# Substitutions in an antibody Fv against a Streptomyces peptidase M41 domain-containing protein

Target sequence: MTRRLLAEHEAAHAVVAAHYGQTVDSIRVGQQQGETRYSGTATPREHAAISAAGDLFNRELGTVRYEDFGCGDLADIEREHGLHALWRANRDARAVLVGQRQLVLDLADRLMDTPVLQLG

Starting Fv: VH: QVQLVQSGAEVKKPGASVKVSCKAFGYIFINYAIHWVRQAPGQGLEWVGWIVPQFDLARYAQKFQGRVTMTRDTSISTAYMELSRLRSDDTAVYYCARTQGGGPNGPLAYWGQGTMVTVSS VL: DIQMTQSPSSVSASVGDRVTIACQASQSIGYNLNWYQQRPGKAPQLLIYKANTLQSGVPSRFSGSGSGTDFTLTINSLQPEDFATYYCQQDVGGTLTFGGGTKLEIK

Computed backbone of the complex, before any changes:
Amino acid sequence: MTRRLLAEHEAAHAVVAAHYGQTVDSIRVGQQQGETRYSGTATPREHAAISAAGDLFNRELGTVRYEDFGCGDLADIEREHGLHALWRANRDARAVLVGQRQLVLDLADRLMDTPVLQLG
Amino acid sequence: QVQLVQSGAEVKKPGASVKVSCKAFGYIFINYAIHWVRQAPGQGLEWVGWIVPQFDLARYAQKFQGRVTMTRDTSISTAYMELSRLRSDDTAVYYCARTQGGGPNGPLAYWGQGTMVTVSS
Amino acid sequence: DIQMTQSPSSVSASVGDRVTIACQASQSIGYNLNWYQQRPGKAPQLLIYKANTLQSGVPSRFSGSGSGTDFTLTINSLQPEDFATYYCQQDVGGTLTFGGGTKLEIK
């Protein structure tokens, strides 16, 4: 995953977490992996939407071509955990991210220059 | 209930700077963006920029880029707008306003009382 | 930047009248159009968001319509407290622009 793709991925997690009233504690973008840490009282449904946010932004809303190398794993998860829960998490995340796409891109820009943000 | 309380009126000379504060009450400060909007006497509303306190992230109208800085202090739930190299056409009432929803997009649902900044020689 | 043009710049009307105010965007903004009321000496107040949704506490005599580039604010049965200046505003793309305002004056 390129650094830009990773920055957009982590920024999307942060934006959806903030939307659901979580405190975003830090955002980190390394060379090959990133991390968005948040805290609060999100419901299981809200946590699922936050978790879906990164890949969904990369697939549908990002500025960098997303390679779909995780499709097999998604199909297995759907069989094991229920298709409705996965589709709902993606739908919930999409609703937030479509309306806040520019905020995600602006935060990703900042992460390219400052790859570790301590926020909370 | 949501309330935004701004600092008092300022009189400045051309070339000086002004820093206006906006203290937030009745909600979780970091969860909502704060916009700054100004209004010159007898004129319409003009957007200056926004800050998202959660991310310490700001965006400015092109007209003000390079002269405005928006900051915040989360420990006292306060946003700031600093405008430098003041000129007479910066004379205006400066409002802070909070979005209805969490991000910087969306309507401005709550407004401060305004801060008059007068720039005169 | 998206330009917002309001018309008319002022309207003279009587209590009980129906008043319409137009707002035009220089490019399509979908439903991302908000309306504000500003009474003399006061901060603006949100009336309508997403073109046609009334803010909580706003009387039902206010309504909004339109999408894309053409929007209308309508005040049915004008009341004395409605004499104010009205602004439209777009919030597309993380920037905001306001219309020039429409001053509603008592006839």

The target was a peptidase M41 domain-containing protein from Streptomyces, possibly a single domain of it. The site comprised two helical stretches, Ala14 to His19 and Val98 to Arg110, with neighbouring loop residues and a strand bearing Thr23 and Val24. The starting Fv engaged it mainly through CDR-H2, with a smaller contact from CDR-H3.

Binder residues are marked VH or VL, and unmarked residues belong to the target. Numbering runs sequentially along each chain. Nothing was tested at the bench, so all structures and effects on binding are a model's predictions.

## Trial 1: VH I30T

The CDR-H1 substitution VH I30T left predicted binding essentially unchanged. VH Ile30 had only grazed Thr23, and the smaller threonine made no lasting contact, so there was probably little to lose. The starting Fv remained the reference, the best design so far and the parent of the next variant.

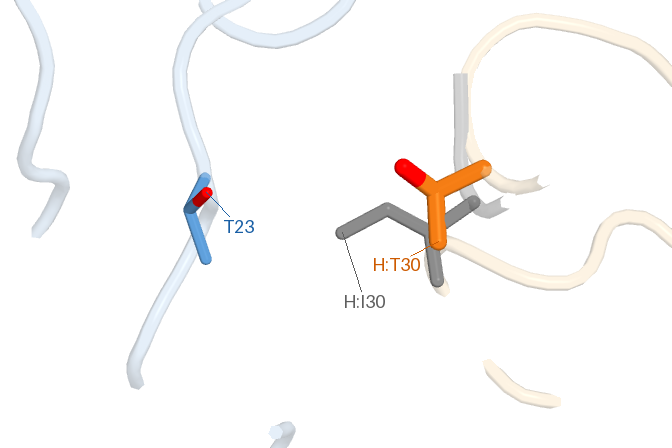
VH I30T beside Thr23, with the old side chain gray, the new one orange and the target blue. These views use one predicted model apiece and draw its polar contacts as dashes; some don't hold up in repeat predictions, and the text doesn't count them.

## Trial 2: VH L57H, VH G103S and VL G93E

The variant carrying VH L57H, VH G103S and VL G93E ranked far worse. In the reference, VH Leu57 lay against Asp106 and Leu107, while VH Gly103 and VL Gly93 brushed Gln100 and Gln102, respectively. The variant could not be placed reliably on the target. A polar histidine may have suited Leu107 poorly, but either glycine replacement could also have contributed.

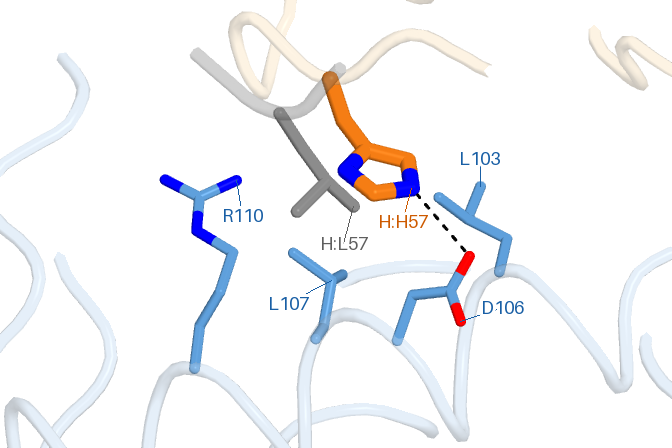
VH L57H with target Leu103, Asp106, Leu107 and Arg110.

## Trial 3: VH I30K

VH I30K was predicted to be advantageous. Where isoleucine had scarcely reached Thr23, lysine formed a hydrogen bond to it. A long side chain with a polar tip plausibly spanned a gap that the short threonine of trial 1 could not. This variant became the reference.

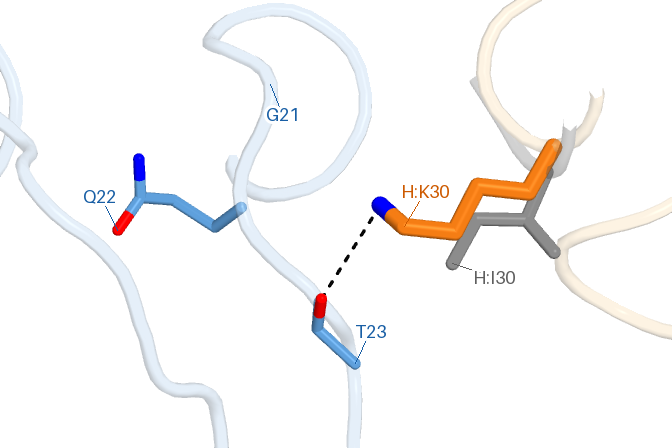
VH I30K near target Gly21, Gln22 and Thr23.

## Trial 4: VH F55M and VH P104M

With VH F55M and VH P104M, predicted binding was greatly reduced. The VH Phe55 ring had nestled among Ala14, Val15, Ala18, Val24 and Leu107. Methionine retained only Ala14 and Leu107 of these, adding a backbone hydrogen bond to Arg110. VH Met104 kept the proline's contact with Leu103 and also reached Gln100.

The Fv shifted, gaining some contacts elsewhere but losing the salt bridge from VH Arg59 to Asp106. A flexible chain probably filled the hydrophobic patch less well than a ring, although removing proline may also have loosened CDR-H3.

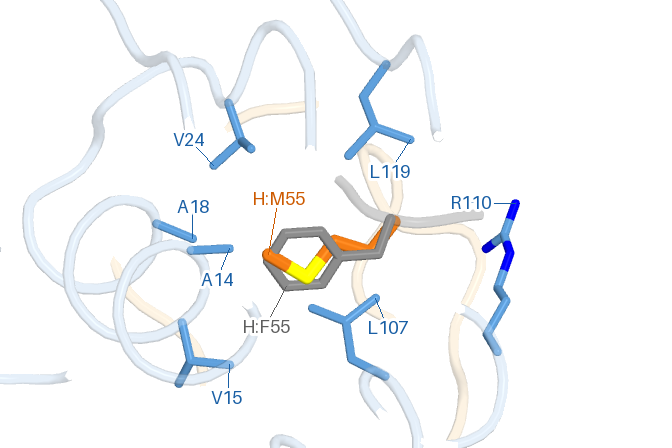
VH F55M among target Ala14, Val15, Ala18, Val24 and Leu107.

## Trial 5: VH G102F, VH N105D and VL V92I

Combining VH G102F, VH N105D and VL V92I improved predicted binding. VH Gly102 in CDR-H3 had made no stable contact, whereas phenylalanine packed against Ala18, His19 and Leu103 and made a backbone hydrogen bond to Gln100. VH Asp105 stayed marginal, like the asparagine before it, and neither residue at VL 92 engaged the target. Burial of the new ring between the helical stretches was the likeliest explanation, though it was not tested alone. All three substitutions entered the reference.

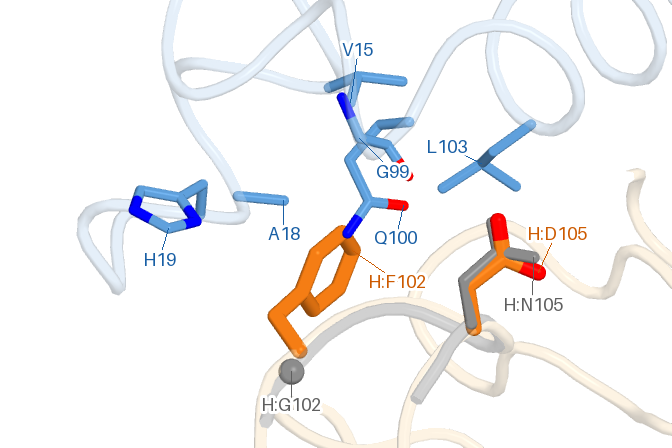
VH G102F and VH N105D with target Ala18, His19, Gly99, Gln100 and Leu103.

## Trial 6: VH D105N and VL G94A

The pair VH D105N and VL G94A ranked better. The restored VH Asn105 made a backbone hydrogen bond to Gln100, where aspartate had merely skimmed Gly99. In CDR-L3, the methyl group of VL Ala94 turned a glancing contact with Gln102 into packing.

Elsewhere, VH Trp50 gained contact with Leu103, VH Phe55 reached Leu119, and VH Gln54 hydrogen-bonded to the Val24 backbone, while VH Phe102 lost its bond to Gln100. This suggested a closer overall fit, attributable to neither substitution alone. Both were carried forward.

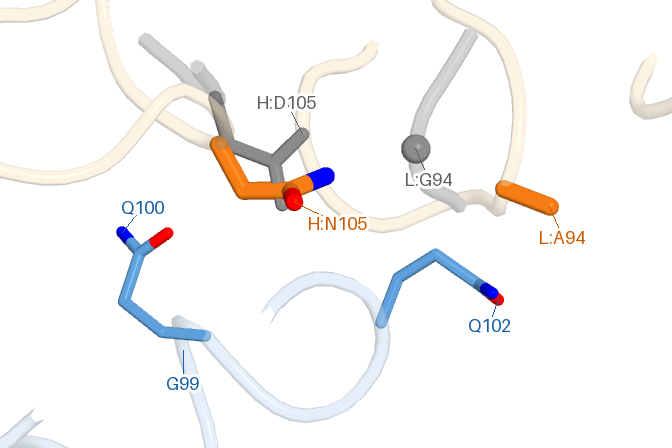
VH D105N and VL G94A beside target Gly99, Gln100 and Gln102.

## Trial 7: VH R59L and VL I92V

VH R59L with VL I92V was predicted to be severely damaging. VH Arg59 had rested against Gln102 and formed a salt bridge with Asp106, which the uncharged leucine hardly reached. VH Trp50 and VH Phe55 also lost their packing with Leu103. VL Val92 gave up only faint contacts with Val98 and Gly99, so the missing charge pair seemed the more probable cause.

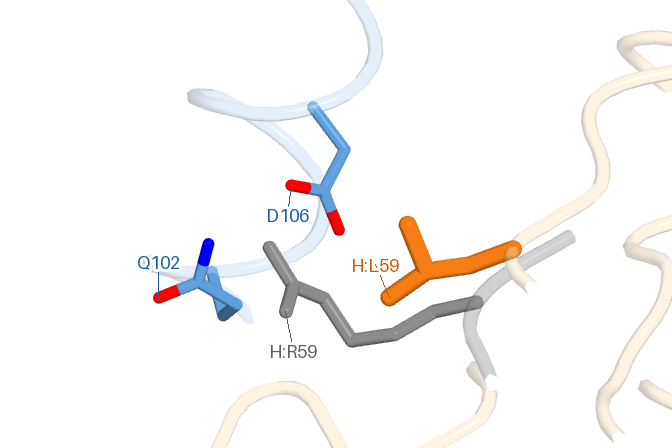
VH R59L with target Gln102 and Asp106.

## Trial 8: VH R59K and VH N105M

VH R59K and VH N105M were predicted to be tolerated, ranking about level with the reference. Lysine preserved the salt bridge to Asp106, supporting the inference that positive charge mattered here. VH Met105 kept the backbone hydrogen bond to Gln100 and added packing with Gln100 and Gln102. Losses elsewhere, including the bond from VH Gln54 to Val24, may have offset these gains. Neither substitution was retained.

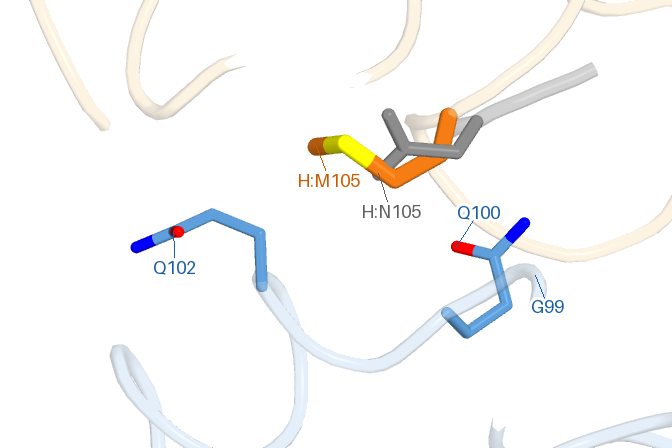
VH N105M near target Gly99, Gln100 and Gln102.

## Trial 9: VH F55Y and VH D56F

Introducing VH F55Y and VH D56F sharply reduced predicted binding. In the reference, VH Phe55 was surrounded by Ala14, Val15, Val24, Leu103, Leu107 and Leu119, and VH Asp56 made a backbone hydrogen bond to Arg110. No dependable model of the new complex emerged. Burying a hydroxyl among nonpolar residues could have been costly, as could replacing an acid near Arg110 with a bulky ring.

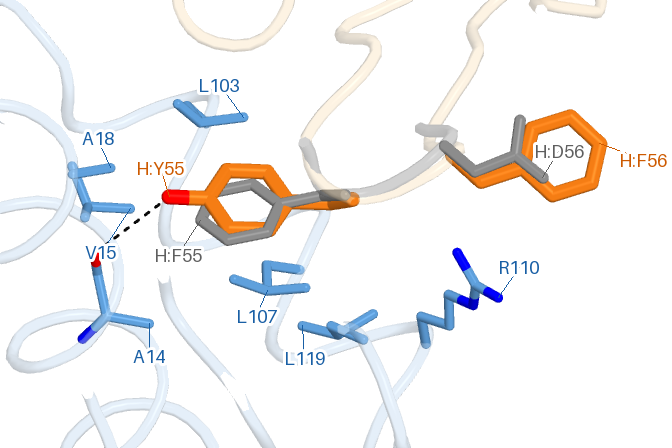
VH F55Y and VH D56F with target Ala14, Val15, Leu103, Leu107, Arg110 and Leu119.

## Trial 10: VH I28T, VH N105S and VL A94G

The combination of VH I28T, VH N105S and VL A94G ranked worse. VH position 28 made no steady contact before or after. VH Ser105 bonded to the Gly99 backbone in place of the earlier bond to Gln100, and VL Gly94 lost the packing against Gln102. VH Gln54 also disengaged from Val24. The result was consistent with a useful methyl group at VL 94, without isolating its effect.

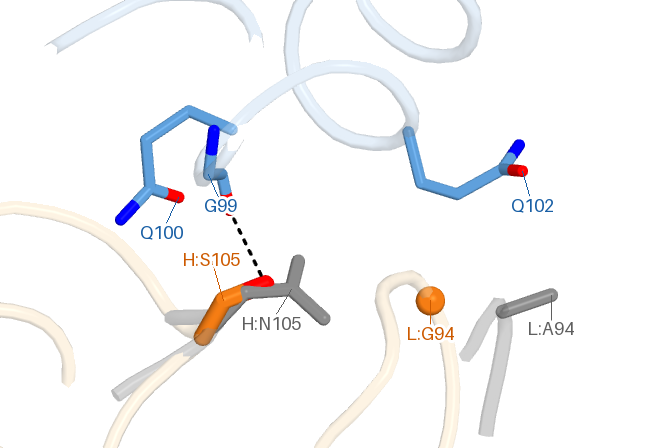
VH N105S and VL A94G beside target Gly99, Gln100 and Gln102.

## Trial 11: VH F55S, VH G103N and VH N105H

Together, VH F55S, VH G103N and VH N105H were predicted to be highly damaging. The binding mode was uncertain, leaving unknown the fate of the contacts that VH Gly103 and VH Asn105 had made around Gln100. Serine was presumably too small and polar to replace VH Phe55 in its hydrophobic pocket, though the CDR-H3 changes may have added to the loss.

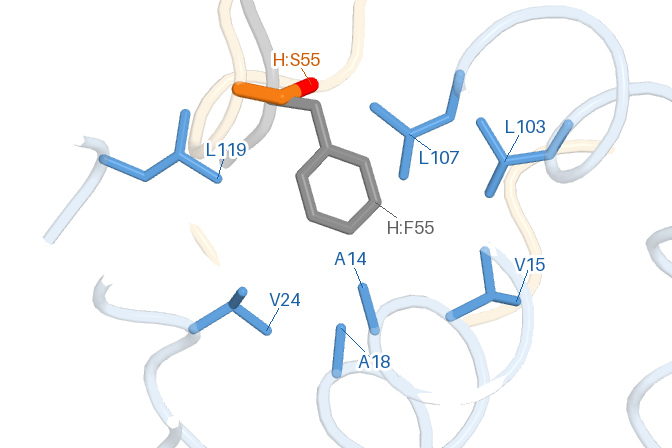
VH F55S, laid onto the reference pose, with target Ala14, Val15, Val24, Leu103 and Leu107.

## Trial 12: VH P104V, VH N105D and VL I92D

Predicted binding was reduced by VH P104V, VH N105D and VL I92D. VH Val104 still packed against Leu103 and added a backbone hydrogen bond to Gln100, with which VH position 105 also kept a hydrogen bond. VL Asp92 lost the isoleucine's slight contacts, and VH Phe55 exchanged Leu103 for Ala18. These modest changes did not clearly explain the result.

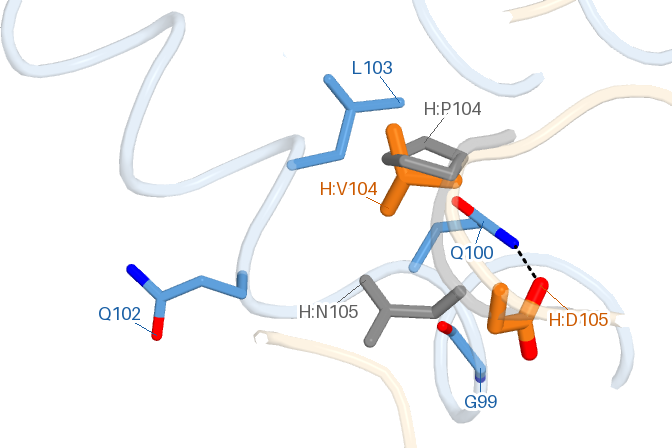
VH N105D and VH P104V with target Gly99, Gln100, Gln102 and Leu103.

## Trial 13: VH F102M and VL A94D

The variant with VH F102M and VL A94D ranked far worse. Methionine kept the ring's contact with His19 but lost Ala18 and Leu103, and VL Asp94 only grazed Gln102, where alanine had packed. A broad ring probably bridged the helices better, although the cost of bringing a charge to the interface could not be excluded.

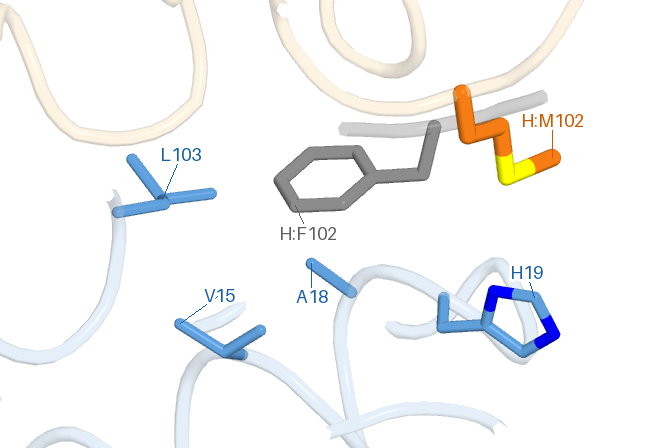
VH F102M among target Val15, Ala18, His19 and Leu103.

## Trial 14: VH F55K, VH L57D and VL A94Q

VH F55K, VH L57D and VL A94Q greatly reduced predicted binding. Both VH positions had covered Leu107, and VL Ala94 had lain against Gln102. The variant had no trustworthy bound arrangement. Placing charged groups, which favor water, against a largely nonpolar surface was a likely cause, perhaps compounded by repulsion between VH Asp57 and Asp106.

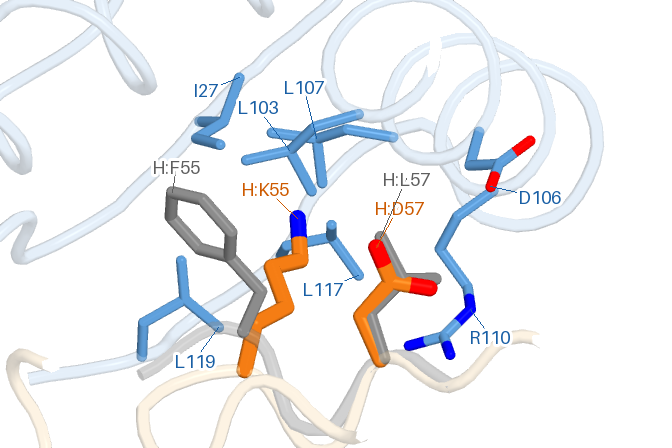
VH F55K and VH L57D, laid onto the reference pose, with target Leu103, Asp106, Leu107 and Arg110.

## Trial 15: VH F55V, VH D56W and VH G103Q

With VH F55V, VH D56W and VH G103Q, the Fv ranked far worse. Its contacts could not be assigned with confidence. Valine, though hydrophobic, may have underfilled the VH Phe55 pocket. Tryptophan added bulk where VH Asp56 had bonded to Arg110, as did glutamine where VH Gly103 had brushed Gln100 and Leu103, so the cause remained unresolved.

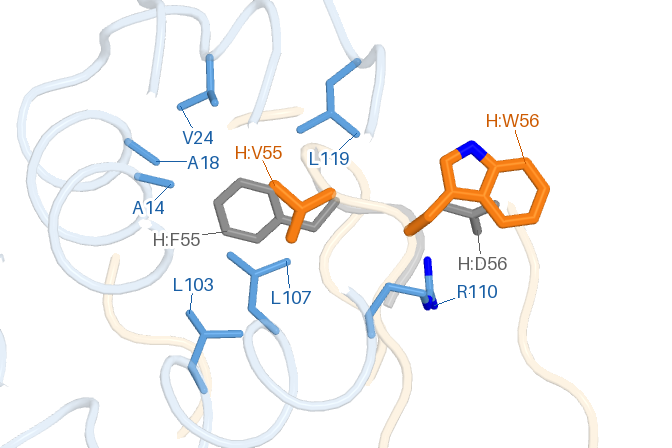
VH F55V and VH D56W, laid onto the reference pose, with target Ala14, Val24, Leu107 and Arg110.

## The final design and what the site favors

The best design was the reference established in trial 6, carrying VH I30K, VH G102F, VL V92I and VL G94A. It ranked far better than the start, and its interface was predicted with confidence.

Final Fv: VH: QVQLVQSGAEVKKPGASVKVSCKAFGYIFKNYAIHWVRQAPGQGLEWVGWIVPQFDLARYAQKFQGRVTMTRDTSISTAYMELSRLRSDDTAVYYCARTQGFGPNGPLAYWGQGTMVTVSS VL: DIQMTQSPSSVSASVGDRVTIACQASQSIGYNLNWYQQRPGKAPQLLIYKANTLQSGVPSRFSGSGSGTDFTLTINSLQPEDFATYYCQQDIGATLTFGGGTKLEIK

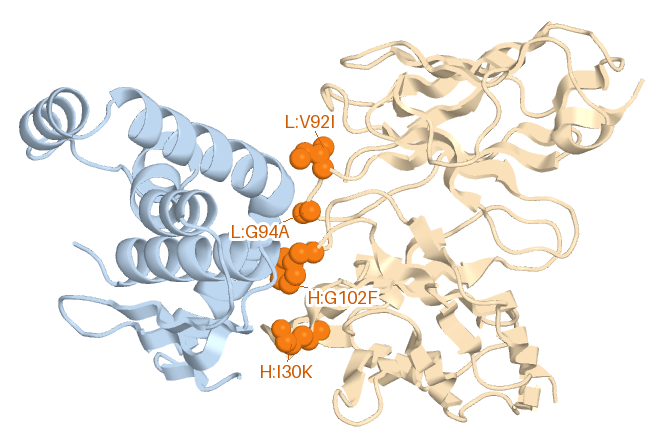
The final complex, with the target pale blue, the Fv pale orange and side chains that differ from the start as orange spheres.

The predictions favored a hydrophobic core built on two rings: VH Phe55 in the pocket lined by Ala14, Val15, Val24, Leu103, Leu107 and Leu119, and VH Phe102 across Ala18, His19 and Leu103. VH Trp50, VH Val52 and VH Pro104 also covered Leu103, and VH Leu57 covered Leu107.

Around this core, they favored a positive residue at VH 59 facing Asp106, lysine at VH 30 reaching Thr23, and a small nonpolar residue at VL 94 against Gln102. VH Gln54 and VH Asp56 supplied hydrogen bonds to Val24 and Arg110. VH 105 bonded to Gln100 through backbone and accepted asparagine or methionine.

The changes to avoid were replacing either phenylalanine, removing the charge at VH 59, and putting polar or charged residues at VH 57. Variants that enlarged VH Asp56 or VH Gly103, or replaced VH Pro104, also ranked lower. Each of these cautions rests on substitutions made in combination.